# Minibinder variants against a bacterial methyltransferase DNA-binding domain protein

Target sequence: MSNNLKDASLYERIYAVVRQIPAGKVSTYGQVAEIVGGGCTAREVGYAMAALKVDDLATPWQRVINAKGEISPRGGEGPTRQRVLLEREGVTFNEQGRVDFNQVGWDGPLWEWLEEHQFNPAPTLRNKNKSQGDQLSLF

Starting binder sequence: NHETEPERDAREFKEFLEEYMRQHGVDPEAASKPETEAAEERADTLLNEALVAHDEMVRERRLRNQ

Predicted structure:
Amino acid sequence: MSNNLKDASLYERIYAVVRQIPAGKVSTYGQVAEIVGGGCTAREVGYAMAALKVDDLATPWQRVINAKGEISPRGGEGPTRQRVLLEREGVTFNEQGRVDFNQVGWDGPLWEWLEEHQFNPAPTLRNKNKSQGDQLSLF
Amino acid sequence: NHETEPERDAREFKEFLEEYMRQHGVDPEAASKPETEAAEERADTLLNEALVAHDEMVRERRLRNQ
């Protein structure tokens, strides 16, 4: 059944966006905030993740990380629960404890879903240097 | 006004995050509207660290209260 997300609370809108992140992909607090729009901030995404009910098995909070691609606490403690969950989904971390957004960065929900629920397009997480002036030349 | 459990958890995390930022030398109000890429990156890093730490605290509390 289609949810009427335009009338939903901020947290319900955040959770709906996070539920669209596929297994094996990651988003950032900022990407989710931008998709939600309406002045939603990365910090508010964090508040929503902290408020997530323990019996909510549909909202993959582990797939939301910081913009550097790191999830370990400062100080190099052992694997966090978030990291363990992501590794089970096939996400890998390099020697610096960071994911590679070019491989696992989420491109956002389908345009039709975004438009239906009045969300914004996802900003890219990939290091995209598509030169606007070099779009036609290979040589 | 009675606060729901999710609203309480969000408020508790907000307080935890702000204290975490102060302990790491970051003014929480300034971090809410960072003016440089470096300030934004730092605020984002502290947000994720705080959320991971908070998640562990909440899990421990719930296991005790089952």

The target is a bacterial protein containing a methylated-DNA-[protein]-cysteine S-methyltransferase DNA-binding domain, and the binder is a helical miniprotein of 66 residues. All structures and effects are computed, not measured by experiment.

The site centers on the target helix bearing Arg43, Gly46, Tyr47 and Ala50. Binder helix 1 lies along it, placing Phe13 against the last three, while helix 2 makes a backbone hydrogen bond to Arg43. Binder helix 3 runs past target Lys68, Asn66 and Tyr29 toward Trp61, Arg81 and Val54. Each candidate is made from the running best and compared with it.

## 1. Ala10Leu

The Ala10Leu variant is a drop, predicted to bind the target far worse. Ala10, in binder helix 1, rests against target Tyr11. With leucine, the binder cannot be placed reliably, so there are no new contacts to inspect. The extra bulk may be hard to accommodate in this particular sequence background.

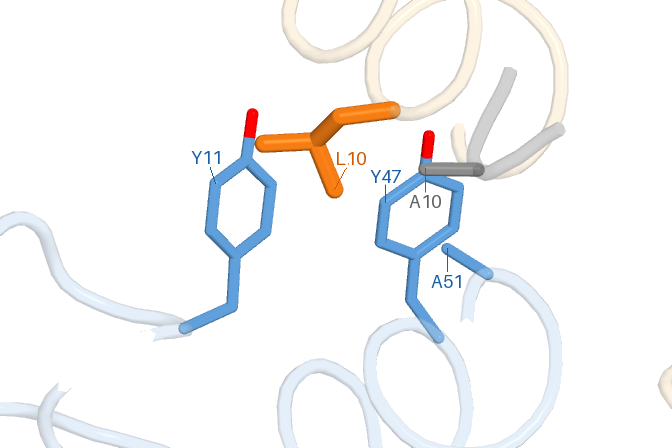
Ala10Leu near target Tyr11, Tyr47 and Ala51, with the old side chain in gray, the new one in orange and target residues in blue. Only one of the repeated predictions is pictured each time, with dashes for its possible hydrogen bonds; the text follows the consensus of the predictions, so the two can differ.

## 2. Asp9Asn

With Asp9Asn in place, predicted binding is much stronger than for the running best. Asp9 in helix 1 only grazes target Ala50 and Ala51, whereas asparagine sits against Ala51 and hydrogen-bonds to the backbone of Ala51 and Leu52. An amide can donate hydrogen bonds to backbone carbonyls and a carboxylate cannot, which probably explains the gain. The mutation is carried forward.

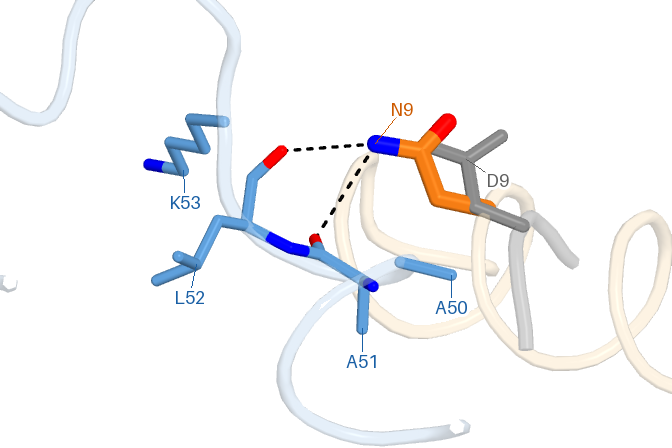
Asp9Asn beside target Ala50, Ala51, Leu52 and Lys53.

## 3. Asp55Arg

The Asp55Arg variant shows greatly improved binding in the prediction. Binder Asp55, in helix 3, forms a salt bridge with target Arg81. Arginine gives that up, lies against target Trp61 and hydrogen-bonds to the backbone of Met49, Leu52 and Lys53. Its long reach and donor-rich tip seem to suit this stretch of backbone. Binder Asn48 also gains hydrogen bonds to target Gln82 and the Asn66 backbone. The running best now carries Asp9Asn and Asp55Arg.

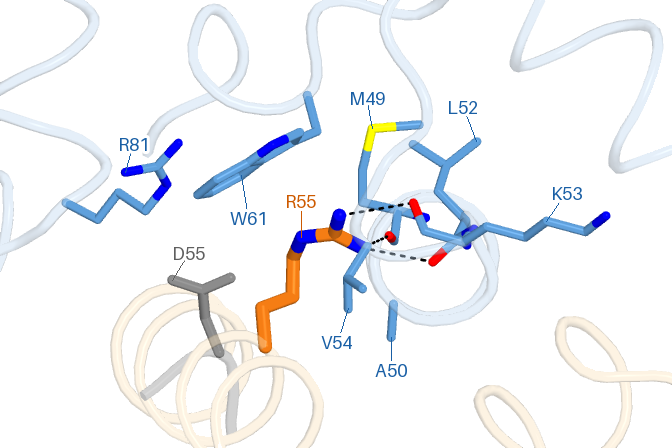
Asp55Arg among target Met49, Leu52, Lys53, Trp61 and Arg81.

## 4. Gln23Glu

Gln23Glu appears to have little effect on computed binding. Neither residue makes a lasting target contact from this position in helix 1, so the added charge presumably has nothing to act on. Gln23 stays.

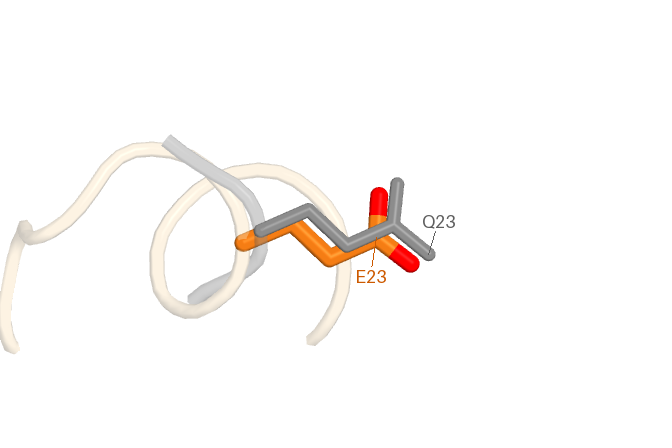
Gln23Glu, with no target residue near enough to draw.

## 5. Asn9Val and Phe13Tyr

Together, Asn9Val and Phe13Tyr are predicted to make the binder bind worse. Valine still touches target Ala51 but loses the hydrogen bonds to the Ala51 and Leu52 backbone. Tyrosine keeps the ring's contacts with target Tyr47 and Ala50 and adds Gly46. The missing hydrogen bonds are a plausible cause, although the new hydroxyl could also contribute. Neither mutation is kept.

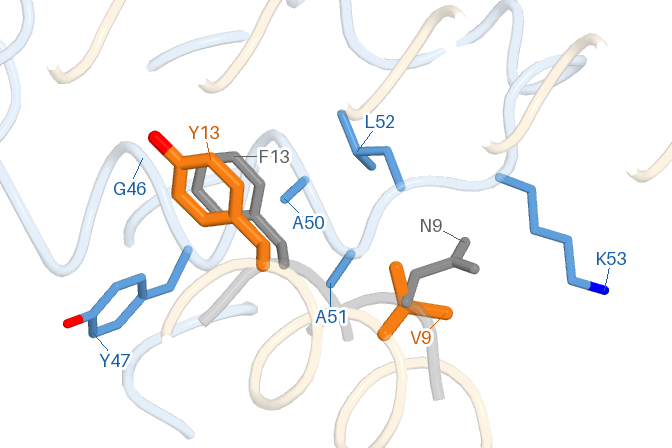
Asn9Val and Phe13Tyr along target Gly46, Tyr47, Ala50, Ala51 and Leu52.

## 6. Arg55Ser

The Arg55Ser variant is a drop, with far worse modelled binding. Serine holds no stable contact with the target, so the packing against Trp61 and the backbone hydrogen bonds to Met49, Leu52 and Lys53 disappear. Binder Asn9 also loses its hold on target Ala51. This suggests that arginine's value lies in the contacts it makes, beyond simply replacing an acid.

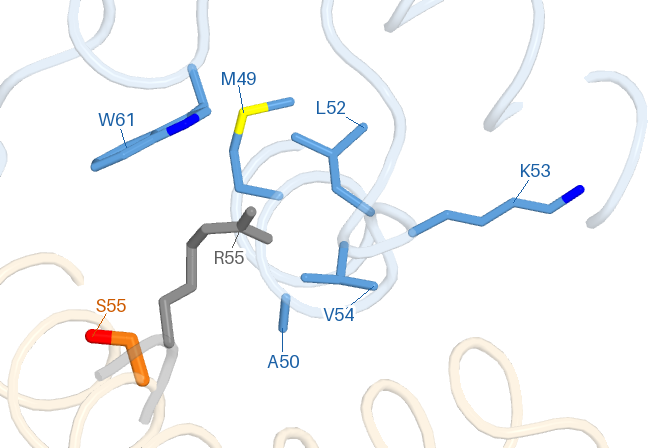
Arg55Ser facing target Met49, Leu52, Lys53 and Trp61.

## 7. Leu47Glu

With Leu47Glu in place, binding is expected to be much weaker than for the running best. Leu47 in helix 3 covers target Tyr29 and Gly46. Glutamate leaves them and forms a salt bridge with target Arg43. The ion pair apparently cannot repay the lost nonpolar packing, and moving a charge out of water may add to the cost. Leu47 stays.

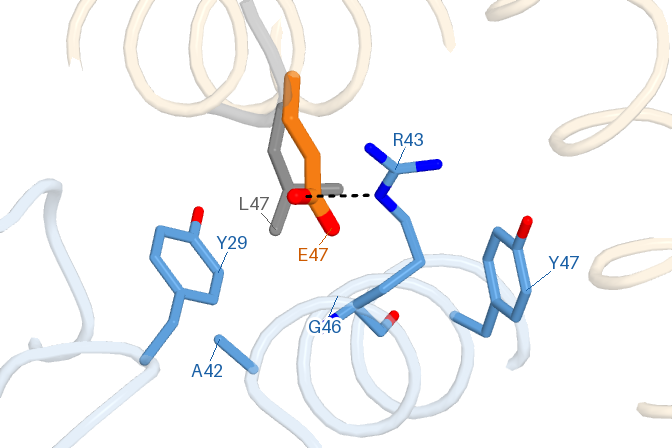
Leu47Glu near target Tyr29, Arg43 and Gly46.

## 8. Arg59Gln and Arg62Trp

The variant with Arg59Gln and Arg62Trp shows essentially unchanged predicted binding. In helix 3, Gln59 removes a positive charge near target Arg81 but gives up most of the packing against Arg81 and Val54. Trp62 keeps contact with target Val54 and loses the salt bridge to target Asp55. The effects may cancel, or each may be small. Both arginines remain.

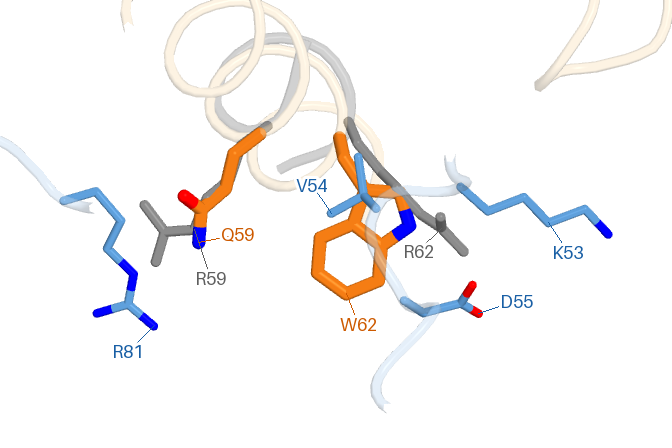
Arg59Gln and Arg62Trp beside target Val54, Asp55 and Arg81.

## 9. Phe13Val

Phe13Val appears to impair computed binding severely. The phenyl ring in helix 1 lies against target Tyr47 and Ala50, and without it no trustworthy arrangement of the complex emerges. Valine is probably too short to cover that surface, and its branched shape is generally less suited to helices. Phe13 is retained.

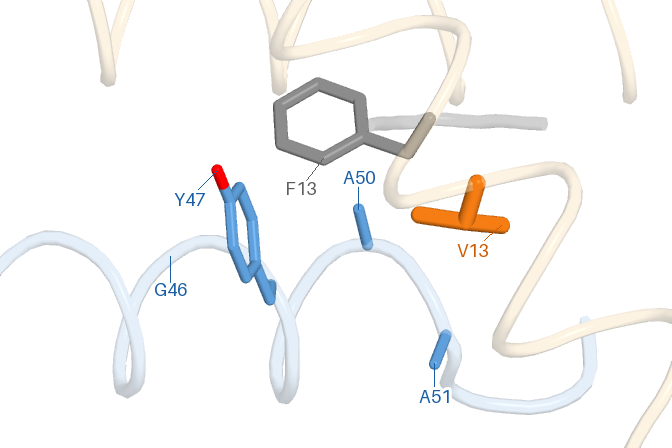
Phe13Val opposite target Gly46, Tyr47, Ala50 and Ala51.

## 10. Glu49Asn

Glu49Asn makes no appreciable difference to predicted binding. Glu49 in helix 3 leans on target Ser72, which asparagine only brushes, while binder Met21 picks up a contact with target Arg43. The Ser72 contact seems to matter little. The running best is unchanged.

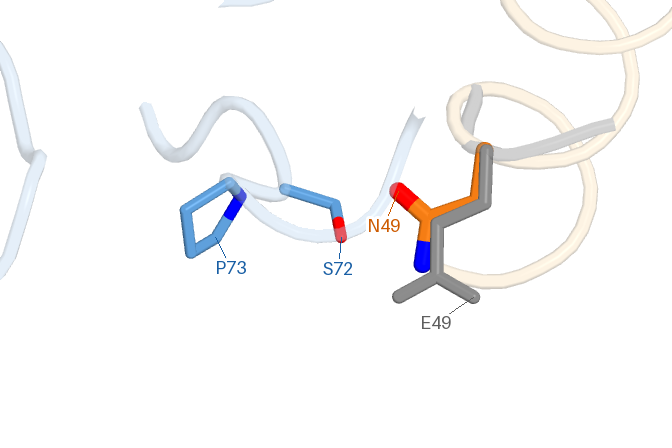
Glu49Asn next to target Ser72 and Pro73.

## 11. Phe13Trp

The Phe13Trp variant is a drop, expected to bind far worse. Phenylalanine fits against target Tyr47 and Ala50, but tryptophan leaves the binder's placement uncertain, so contacts cannot show the cause. With valine also faring badly, the likely lesson is that this spot needs a particular size and shape as well as hydrophobicity.

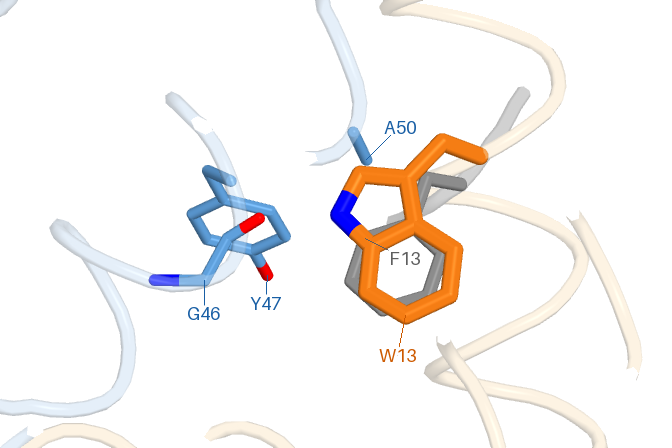
Phe13Trp opposite target Gly46, Tyr47 and Ala50.

## 12. Asn9Leu and Arg62Ala

With Asn9Leu and Arg62Ala in place, modelled binding is about the same as for the running best. Leu9 touches target Ala51 without asparagine's backbone hydrogen bonds. Ala62 loses the salt bridge to target Asp55 and hardly reaches Val54, while binder Phe13 gains contact with target Gly46. The contacts do not readily explain why the losses cost so little, though leucine's packing may compensate. Neither mutation is carried forward.

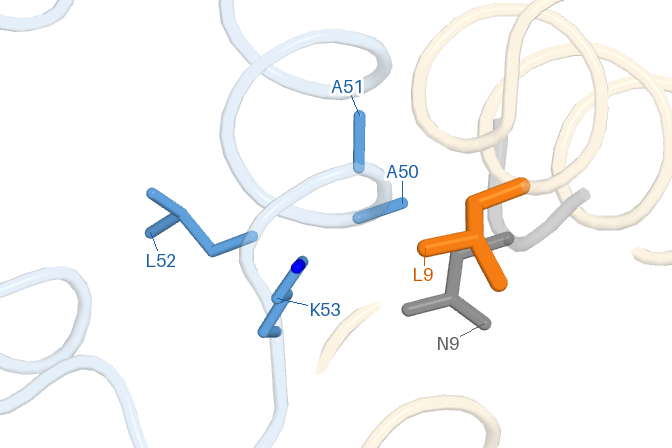
Asn9Leu beside target Ala50, Ala51, Leu52 and Lys53.

## 13. Pro6Glu

The Pro6Glu variant shows no real change in predicted binding. Early in helix 1, both residues rest against target Ala51 and Lys53, and glutamate forms no salt bridge with the lysine. Either side chain seems able to supply this contact. Pro6 stays.

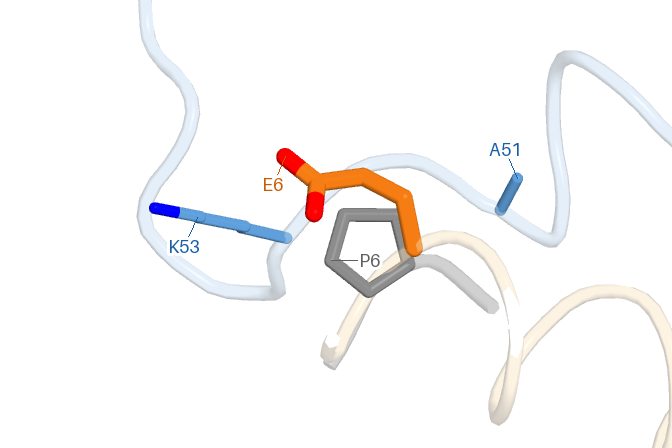
Pro6Glu near target Ala51 and Lys53.

## 14. Ala10Leu and Ser32Glu

Ala10Leu with Ser32Glu appears to improve computed binding. In the running best, Ala10 only skims target Tyr11, Tyr47 and Ala51, whereas leucine settles against both tyrosines. In helix 2, Ser32 scarcely reaches target Arg43, while glutamate lies along it and forms a salt bridge. Binder Glu5 also gains a hydrogen bond to the target Val54 backbone.

Ala10Leu alone fares very poorly in the starting design. Here Asn9, Arg55 or Glu32 may hold the binder in a position that accommodates leucine, but neither new mutation can be credited separately. Both join the running best.

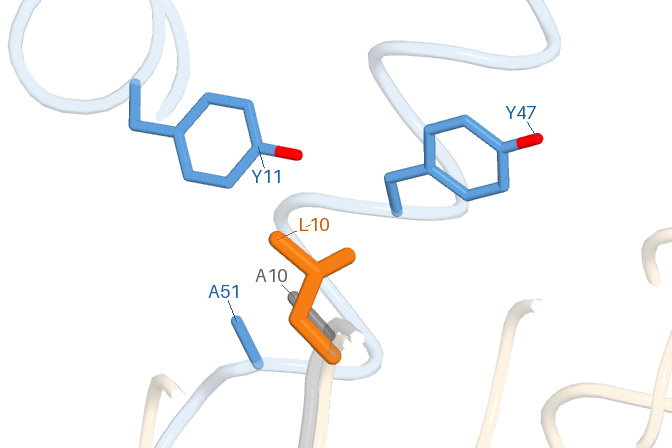
Ala10Leu beside target Tyr11, Tyr47 and Ala51.

## 15. Leu17Ala

Leu17Ala is predicted to make the binder bind far worse. Leu17 in helix 1 presses against target Arg43, and alanine keeps no regular target contact. Binder Asn48 also loses its packing against target Ile65 and Asn66. Leucine probably covers the nonpolar stem of the arginine and may help seat the rest of the binder. It is retained.

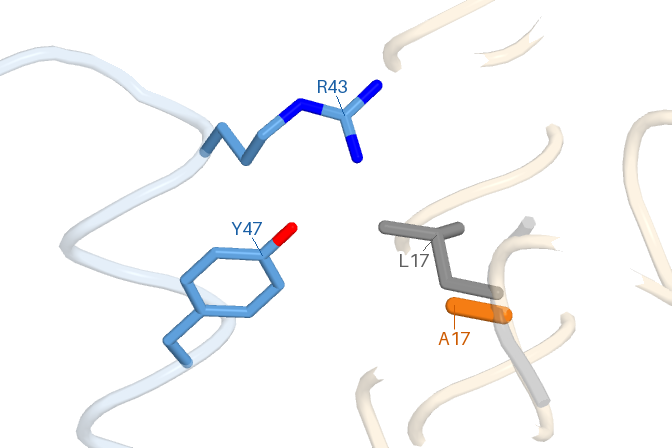
Leu17Ala near target Arg43 and Tyr47.

## 16. Asn9Tyr and Glu32Gln

The variant with Asn9Tyr and Glu32Gln is a drop, with weaker predicted binding. Tyr9 spreads over target Ala51 through Val54 but lacks asparagine's backbone hydrogen bonds, and binder Glu5 loses its bond to the Val54 backbone. Gln32 still lies against target Arg43 without the salt bridge. Broader packing apparently does not replace these polar contacts, though either mutation could be responsible.

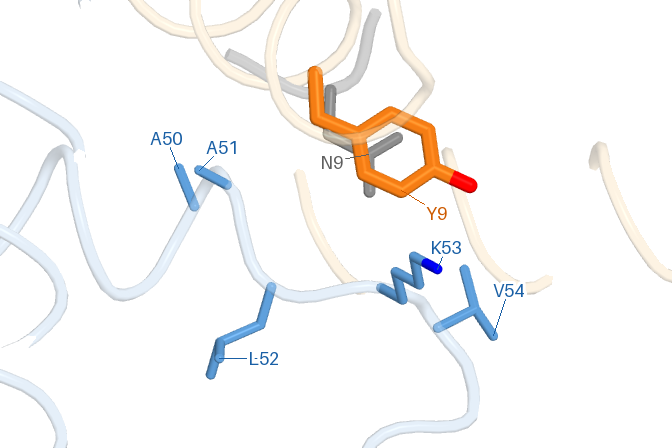
Asn9Tyr along target Ala51, Leu52, Lys53 and Val54.

## 17. Ala31Gln and Thr45Ser

With Ala31Gln and Thr45Ser in place, computed binding is weaker than for the running best. Position 31 in helix 2 stays at the fringe of target Arg43. In helix 3, Thr45 has only glancing contact with target Asn66 and Lys68, and serine gains a hydrogen bond to Asn66. These contacts do not account for the decline. Both mutations are dropped.

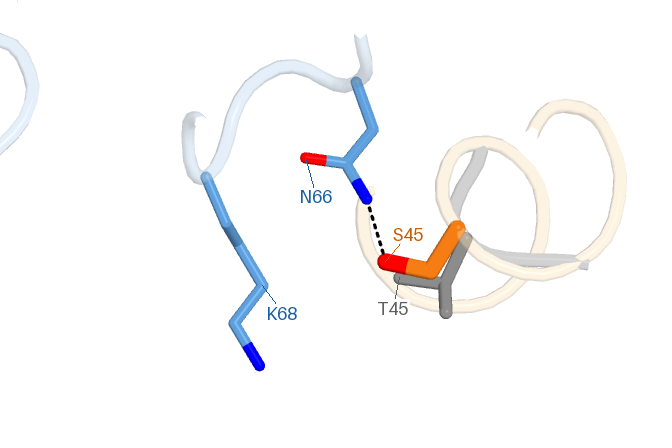
Thr45Ser next to target Asn66 and Lys68.

## The overall best and what the target wants

Candidate 14 is the overall best. It carries Asp9Asn, Ala10Leu, Ser32Glu and Asp55Arg, has a confidently modelled interface, and is predicted to bind far better than the starting design.

Final binder sequence: NHETEPERNLREFKEFLEEYMRQHGVDPEAAEKPETEAAEERADTLLNEALVAHREMVRERRLRNQ

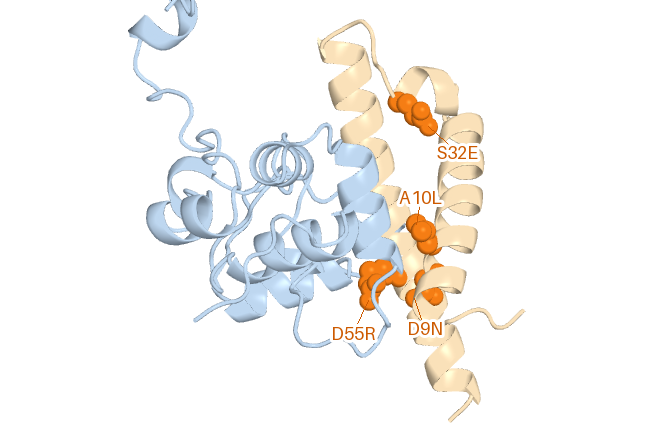
The whole final complex, with the target in pale blue, the binder in pale orange and side chains that differ from the start as orange spheres.

The predictions favor hydrogen-bond donors facing the target backbone from Met49 to Lys53. Binder position 55 does much better with arginine, which also reaches target Trp61, than with aspartate or serine. Position 9 strongly prefers asparagine to aspartate, although leucine is tolerated alongside Arg62Ala.

They also favor well-fitted nonpolar side chains along the central target helix: binder Phe13 against Tyr47 and Ala50, binder Leu17 against Arg43, and binder Leu47 against Gly46 and nearby Tyr29. Binder Leu10 on target Tyr11 and Tyr47 and binder Glu32 on target Arg43 are favored as a pair, with Asn9 and Arg55 already present. Binder Asp44, Asn48 and Leu51 also sit in the interface, but their alternatives are untested.

Binder positions 6, 23, 49, 59 and 62 tolerate the substitutions tried, without predicted gain. The changes to avoid are a much smaller or larger residue at 13, a short side chain at 17 or 55, and an acid at 47, where a new salt bridge comes at the expense of nonpolar packing.